Antibody variants against a bacterial thioredoxin-like protein

The surface this antibody Fv covers is a helix rich in charged side chains, along with neighboring loops, on a bacterial thioredoxin-like fold domain-containing protein. All structures and outcomes here are computed predictions, judged at the binding interface rather than measured.

Target: MKIQVAGPGCPRCKETHKNVINACAELNLAADVEYITDIAKITQLGILATPAVIVDGKVVLSGRMPTVEELKRLLQK

Starting design: VH: QVQLVQSGAEVKKPGASVKVSCKASGYTSDDYFLHWVRQAPGQGLEWMGRIDVNGGETKYAPRLQDRVTMTRDTSTSTVYMELSSLRSEDTAVYYCARDEEVDGEMRFYWGQGTTVTVSS VL: DVVMTQSPLSLPVTLGQPASISCKSSQSLLLLKGLNLLNWFQQRPGQSPRRLIYEASKRASGVPDRFSGSGSGTDFTLKISRVEAEDVGVYYCMQELKIPYTFGQGTRLEIK

Folding the sequences together gives this model.
Amino acid sequence: MKIQVAGPGCPRCKETHKNVINACAELNLAADVEYITDIAKITQLGILATPAVIVDGKVVLSGRMPTVEELKRLLQK
Amino acid sequence: QVQLVQSGAEVKKPGASVKVSCKASGYTSDDYFLHWVRQAPGQGLEWMGRIDVNGGETKYAPRLQDRVTMTRDTSTSTVYMELSSLRSEDTAVYYCARDEEVDGEMRFYWGQGTTVTVSS
Amino acid sequence: DVVMTQSPLSLPVTLGQPASISCKSSQSLLLLKGLNLLNWFQQRPGQSPRRLIYEASKRASGVPDRFSGSGSGTDFTLKISRVEAEDVGVYYCMQELKIPYTFGQGTRLEIK
């Protein structure tokens, strides 16, 4: 499973990244987590609002900071 | 550039509450975190908590979470920190600090501090 | 809580000489490869703190290039290449990986 967090390094983007890592740890989920900060790459992925969370190439959340519990629910689907 | 201006010094008795304000001047957005950090006389810095001003979500230091409340008023660009059940150990300078990103630039800047004295 | 330990706690330095301050954390501050959530702050006498370094090694805007940060994981260093009179104050490291965010005890830099 590959998880990407997209955002230009803002405080909420860093918090989203922390929440993804914590959600994966709580689920005992082996995932490759990547932080994408390059604006051109973010735009190329079709992301219009950050922070965004991408799971195996699909945007599952954008434009807000998810909680650990929200991420756990999203990642179990 | 945004400046953070805090409310004035306060003298309180044990058991009372204090509410300190932190107002942003100049153009500002609500897309930032605001932290509260205190410094007892002659001591180091202690993080108390932060508020995500967009939406009002808060995180508090566990040892203070039963006594601290952070709120915001987006119409006045002001964040408030209220600390209840004051003790002499709460005597400190209370700082607000703003954590934001603007056009790729990471900014972290502090208010002037508010002295709160708790004495009988 | 993540414990942040600074050394030395008192640092007398001759003007123009280098200074080095160590900060050690009880847990790794590495969020991902190359990203350590460690800040350095300076507090001059009678003033509010200001951030010098973020992400362990990135200098904040307006901070002179004589300040540098290094380290990864649990061991971090703040260096001042040539101490100036205006550098007098207390220096704090702070981790922002795990709540509660925590500061080191502070290092008081003085001109001897």

HC and LC mark the binder's heavy and light chains, numbered sequentially rather than by an antibody scheme. At the start, the heavy chain covers the target from G9 to E15, plus M65, while the light chain meets target K14, H17, K18, I21 and Y35. Each candidate is made from the current lead, initially the starting design, and compared with it.

What happens with HC N54->D in CDR-H2 and HC D99->N in CDR-H3?

Prediction: The candidate scores far below the current lead. In the lead, HC N54 grazes target R12 and HC D99 rests against target P11. The variant cannot be placed reliably on the target, so its contacts are unknown, and neither change can be blamed alone.

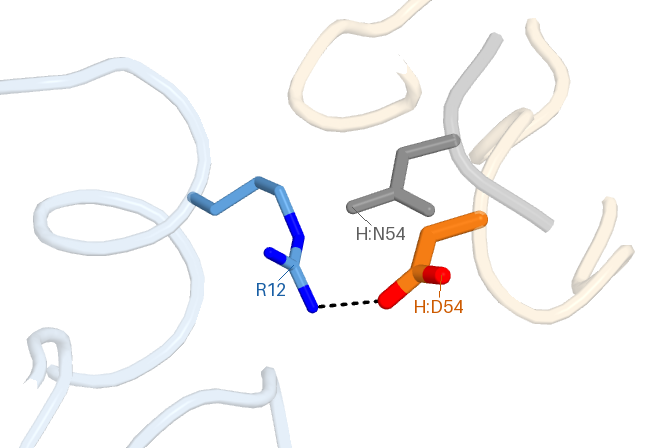
HC N54->D beside target R12, with the old side chain gray, the new one orange and the target blue. Only one of the repeated predictions is pictured each time, with dashes for its possible hydrogen bonds; the discussion ignores those that don't recur across predictions.

What does HC D31->Q do in CDR-H1?

Prediction: The effect is neutral, and the change is not kept. A salt bridge to target R12 becomes a hydrogen bond, suggesting that an uncharged polar partner serves about as well here.

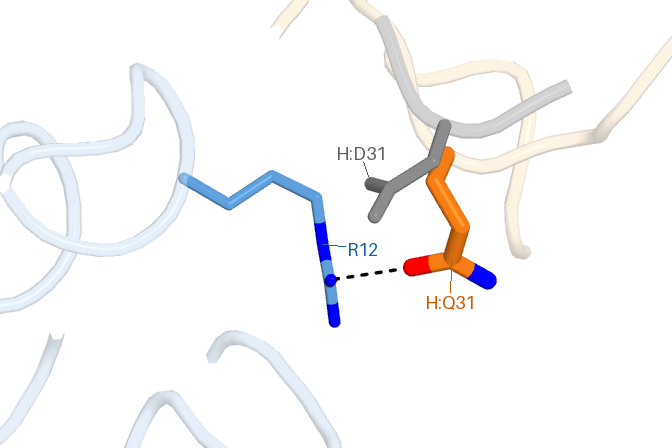
HC D31->Q with target R12.

How does HC N54->S fare alongside HC D99->L?

Prediction: The effect is strongly negative. Serine shortens the side chain near target R12, and leucine puts a hydrocarbon in place of the acid against target P11. No dependable model of the complex emerges to show which matters.

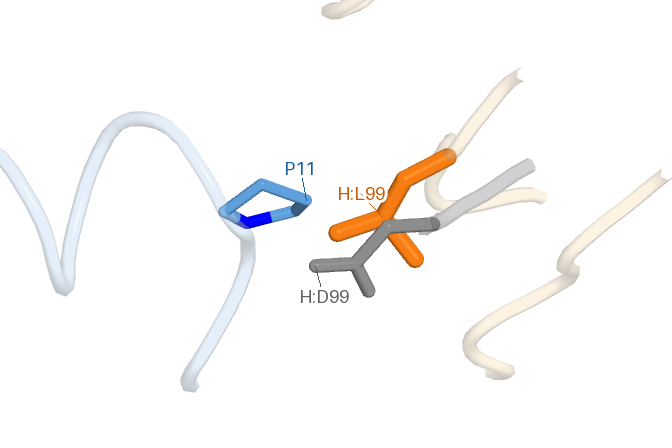
HC D99->L with target P11.

What about LC L97->V in CDR-L3?

Prediction: It scores below the current lead. The leucine only brushes target K18, yet with the shorter, beta-branched valine the binder's placement becomes uncertain. So faint a contact does not explain the loss.

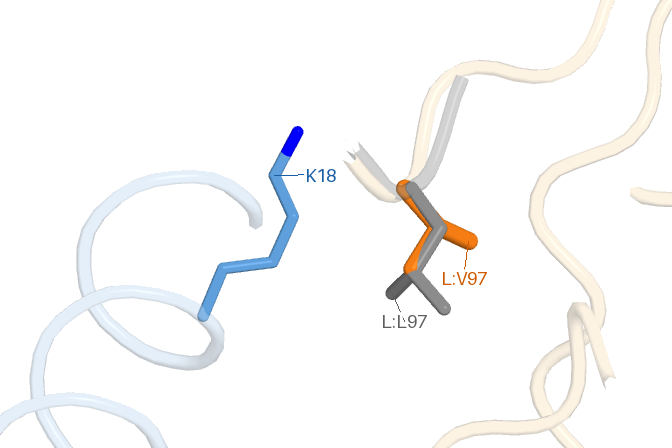
LC L97->V near target K18.

What follows from LC E55->M in CDR-L2?

Prediction: The candidate scores level with the current lead, which stays. The salt bridge to target K14 goes, and methionine just reaches target G9, Y35 and T37. Among other shifts, HC D52 gains a salt bridge to target R12 and LC L37 moves from target K18 to K14, which may compensate.

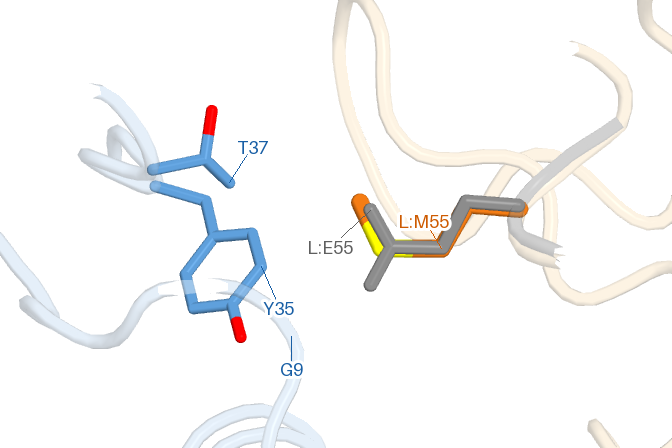
LC E55->M with target G9, Y35 and T37, the old binder overlaid on the new pose.

How does HC E101->Y in CDR-H3 compare?

Prediction: It scores about the same and is not kept. Glutamate lies against target C10, and the larger ring also covers P8. Meanwhile HC M106 trades target G9 for P11 and LC L37 loses target K18, possibly offsetting the added contact.

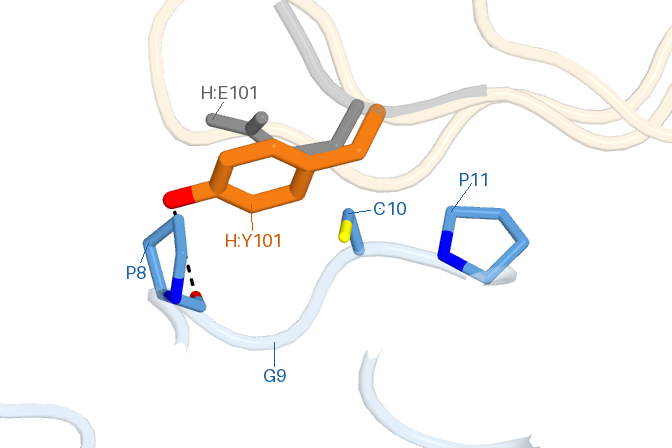
HC E101->Y with target P8, G9, C10 and P11.

What comes of LC L35->I with LC L37->V in CDR-L1?

Prediction: The pair scores far below the current lead. The leucines sit against target Y35 and K18, respectively, and the variant has no trustworthy placement. Both replacements branch closer to the backbone, so shape may matter in this loop beyond hydrophobicity.

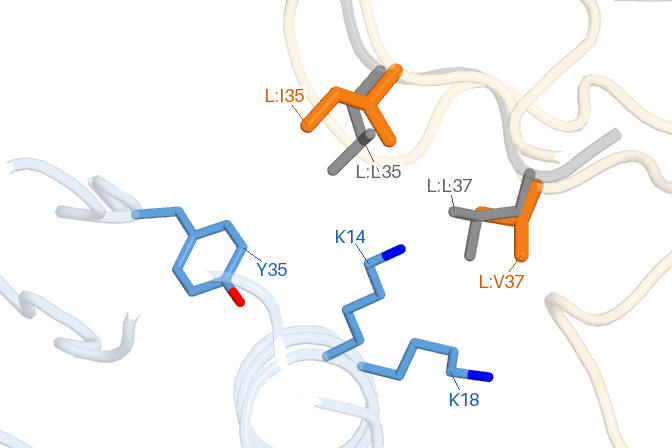
LC L35->I and LC L37->V with target K14, K18 and Y35.

What if HC N54->L accompanies HC E101->Y?

Prediction: The effect is positive, and this becomes the current lead. Tyrosine again covers target P8 and C10, while leucine, like asparagine, only skims target R12. HC D52 gains a salt bridge to that arginine, and HC M106 eases away from target G9. Since the tyrosine alone is neutral, the leucine appears to contribute, by itself or in combination.

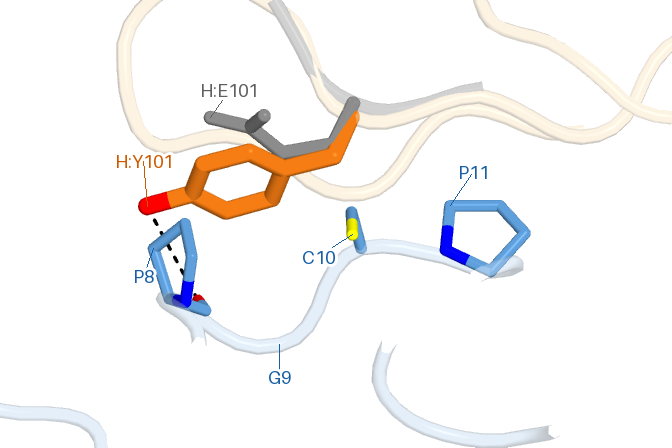
HC E101->Y beside target P8, G9, C10 and P11.

How do HC D52->M in CDR-H2 and LC L31->D in CDR-L1 fare?

Prediction: They score far below the current lead, with no reliable arrangement of the complex. In the lead, HC D52 pairs with target R12 and touches M65, while LC L31 lies on target K18 and I21. Removing the salt bridge or putting a charge against isoleucine could each be costly.

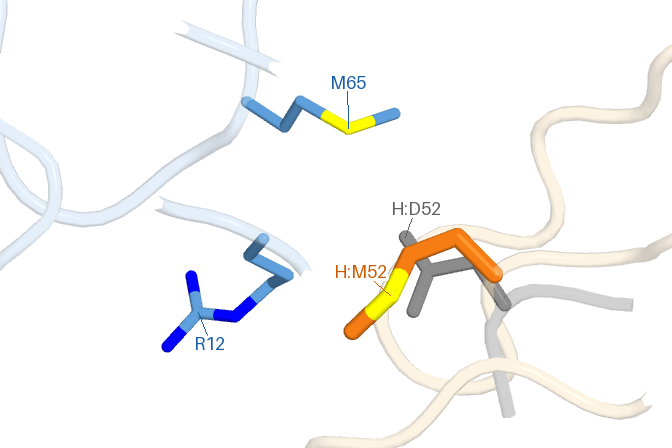
HC D52->M with target R12 and M65.

What is the effect of HC L54->G with HC D99->S?

Prediction: It is strongly negative. The side chains by target R12 and P11 both shrink, and the binder's position is left unresolved. Every candidate replacing HC D99 drops sharply, which suggests the aspartate matters, but each also alters HC position 54.

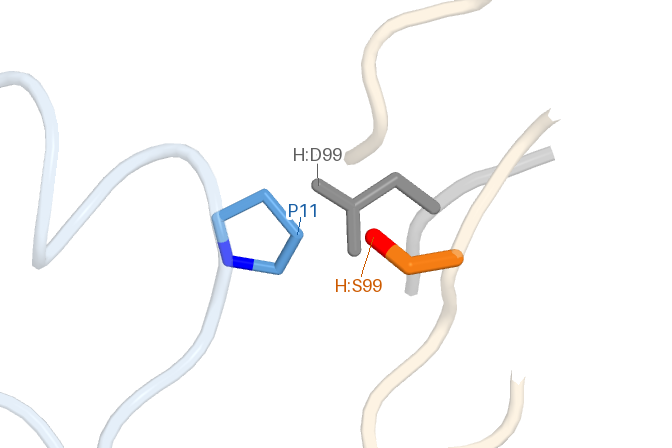
HC D99->S with target P11.

Where does LC E96->Y in CDR-L3 rank?

Prediction: It scores far below the current lead. Glutamate has a backbone hydrogen bond with target K18, whereas the variant cannot be positioned with confidence. A bulky neutral ring may fit poorly where an acid sits near target K14 and K18.

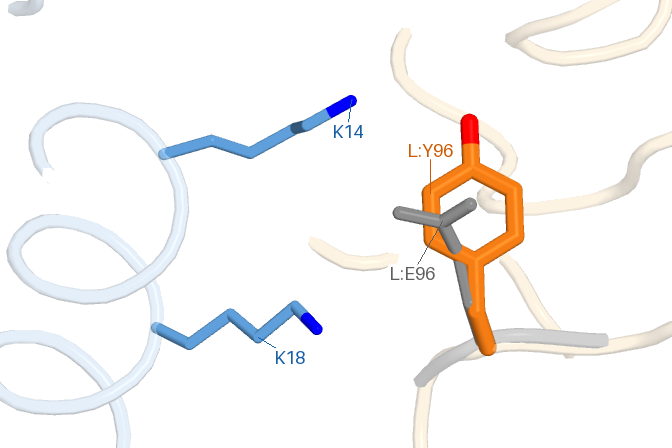
LC E96->Y with target K14 and K18, the variant overlaid on the earlier design's pose.

What happens with HC M106->S in CDR-H3 and LC L32->S in CDR-L1?

Prediction: The candidate scores far above the current lead and replaces it. Methionine grazes target G9, C10 and K14, while its replacement makes no lasting contact. LC S32 keeps only a trace of leucine's contact with target H17. HC D52 settles against target R12 and HC Y101 against G9, although salt bridges from HC D31 to target R12 and LC E55 to target K14 disappear. Less bulk may let the binder seat better, but neither change is tested alone.

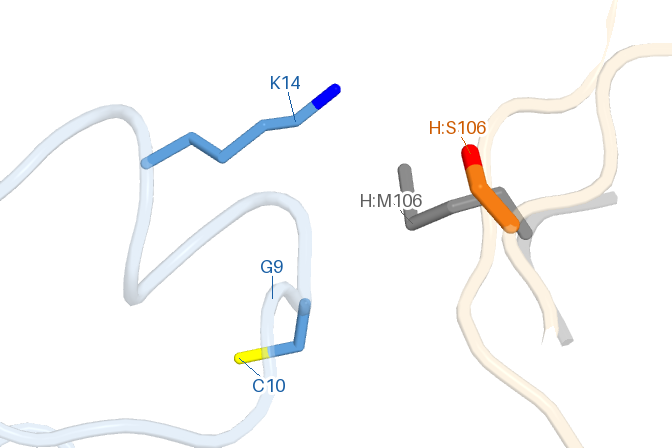
HC M106->S with target G9, C10 and K14.

What about HC F33->D in CDR-H1 with HC R50->L in CDR-H2?

Prediction: The effect is large and negative. Phenylalanine spans target P11, R12, E15 and M65, but aspartate reaches only P11. Leucine gives up arginine's salt bridge to target E15, which HC K59 picks up, and HC D52 and HC D99 lose packing contacts. The aromatic cover, the original charge pair or both probably matter.

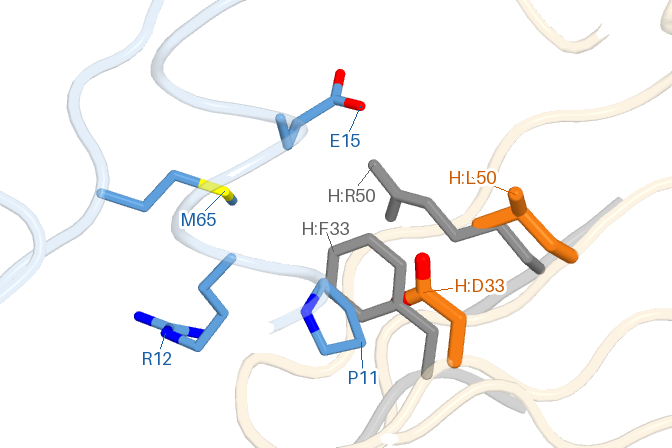
HC F33->D and HC R50->L with target P11, R12, E15 and M65.

What does HC L54->Y do?

Prediction: It makes little difference, so leucine stays. Either side chain now rests on target R12, whose salt bridge switches from HC D52 to HC D31, perhaps an even trade. LC E96 also loses a salt bridge that it makes to target K14 in the current lead.

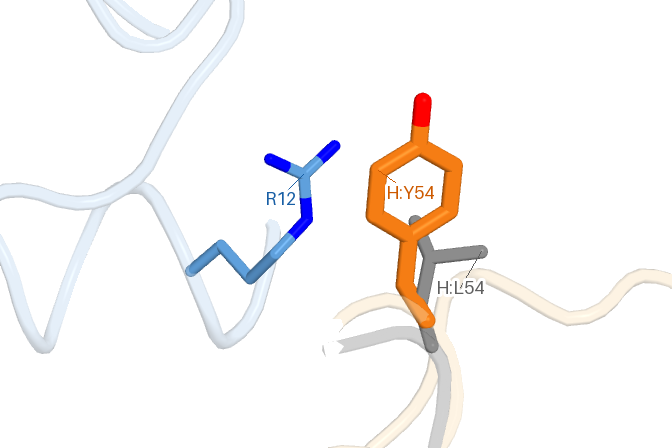
HC L54->Y with target R12.

How does HC E57->Q in CDR-H2 compare?

Prediction: It scores on a par with the current lead and is not kept. Glutamate lightly touches target M65 and T67, while glutamine lies against M65 and hydrogen bonds to its backbone. The added contact brings no evident benefit.

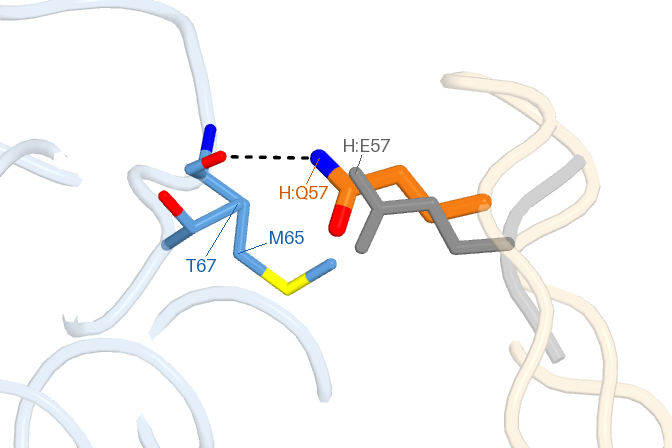
HC E57->Q with target M65 and T67.

What follows from LC L35->E with LC L37->I?

Prediction: The effect is negative. Glutamate keeps the contact with target Y35 and hydrogen bonds to target H17, as does LC S32, while LC K33 gains a salt bridge to target D32. However, isoleucine scarcely reaches target K18, and LC E96 loses its bridge to K14. These losses may outweigh the new polar contacts.

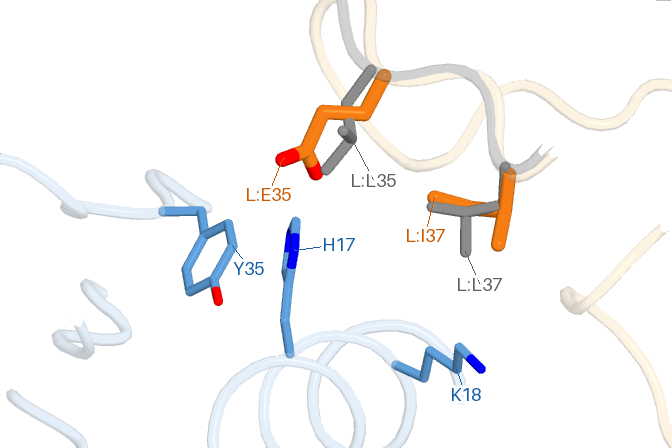
LC L35->E and LC L37->I with target H17, K18 and Y35.

Where does LC S32->Q rank?

Prediction: It scores above the current lead and is carried forward. Serine hardly reaches target H17, whereas glutamine lies along H17 and I21 and hydrogen bonds to both H17 and the backbone of target V33. Its length and amide tip likely account for the gain, despite the loss of the salt bridge from LC E96 to target K14.

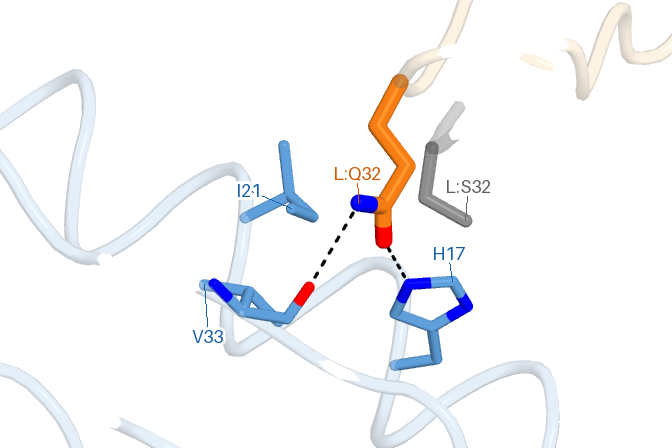
LC S32->Q with target H17, I21 and V33.

What comes of LC Q32->E with LC I99->T in CDR-L3?

Prediction: The pair scores below the current lead. Glutamate holds on to target H17 but loses I21 and the V33 backbone bond, plausibly because it lacks glutamine's hydrogen bond donor. Neither residue at LC position 99 makes steady contact, though an indirect effect remains possible.

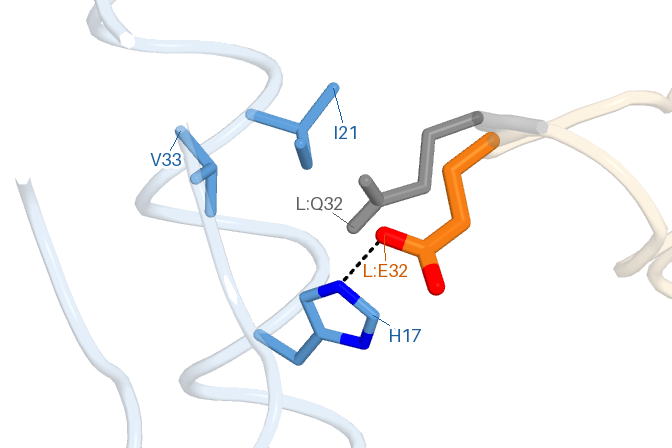
LC Q32->E with target H17, I21 and V33.

The best design overall carries HC N54->L, HC E101->Y, HC M106->S and LC L32->Q, the last by way of serine. It scores far above the start, and its interface is predicted with confidence.

Final design: VH: QVQLVQSGAEVKKPGASVKVSCKASGYTSDDYFLHWVRQAPGQGLEWMGRIDVLGGETKYAPRLQDRVTMTRDTSTSTVYMELSSLRSEDTAVYYCARDEYVDGESRFYWGQGTTVTVSS VL: DVVMTQSPLSLPVTLGQPASISCKSSQSLLLQKGLNLLNWFQQRPGQSPRRLIYEASKRASGVPDRFSGSGSGTDFTLKISRVEAEDVGVYYCMQELKIPYTFGQGTRLEIK

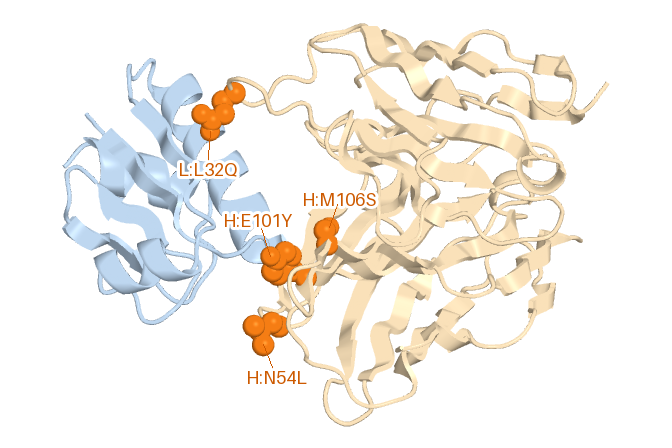
The whole final complex, with the target pale blue, the binder pale orange and side chains that differ from the start as orange spheres.

On the heavy chain, the predictions favor aromatic HC F33 across target P11, R12, E15 and M65, flanked by complementary charges: HC R50 for target E15 and HC D52 for target R12. They also favor retaining HC D99 against target P11, and combining leucine or tyrosine at HC position 54 with HC Y101, which in the final model covers target P8 to C10 and hydrogen bonds to the P8 backbone. A small side chain at HC position 106 fits too. Most of this evidence comes from paired changes.

On the light chain, the predictions favor a long neutral amide at LC position 32 for target H17, I21 and V33. Target K18 is surrounded by LC L31 and LC L37, with hydrogen bonds from LC E96 and LC Y101. The changes to avoid are a bulky ring at LC position 96, valine at LC position 97 and, as tested in pairs, acidic or beta-branched replacements for the leucines at LC positions 31, 35 and 37. The starting salt bridges from HC D31 and LC E55 appear dispensable, and an extra contact alone does not ensure stronger predicted binding.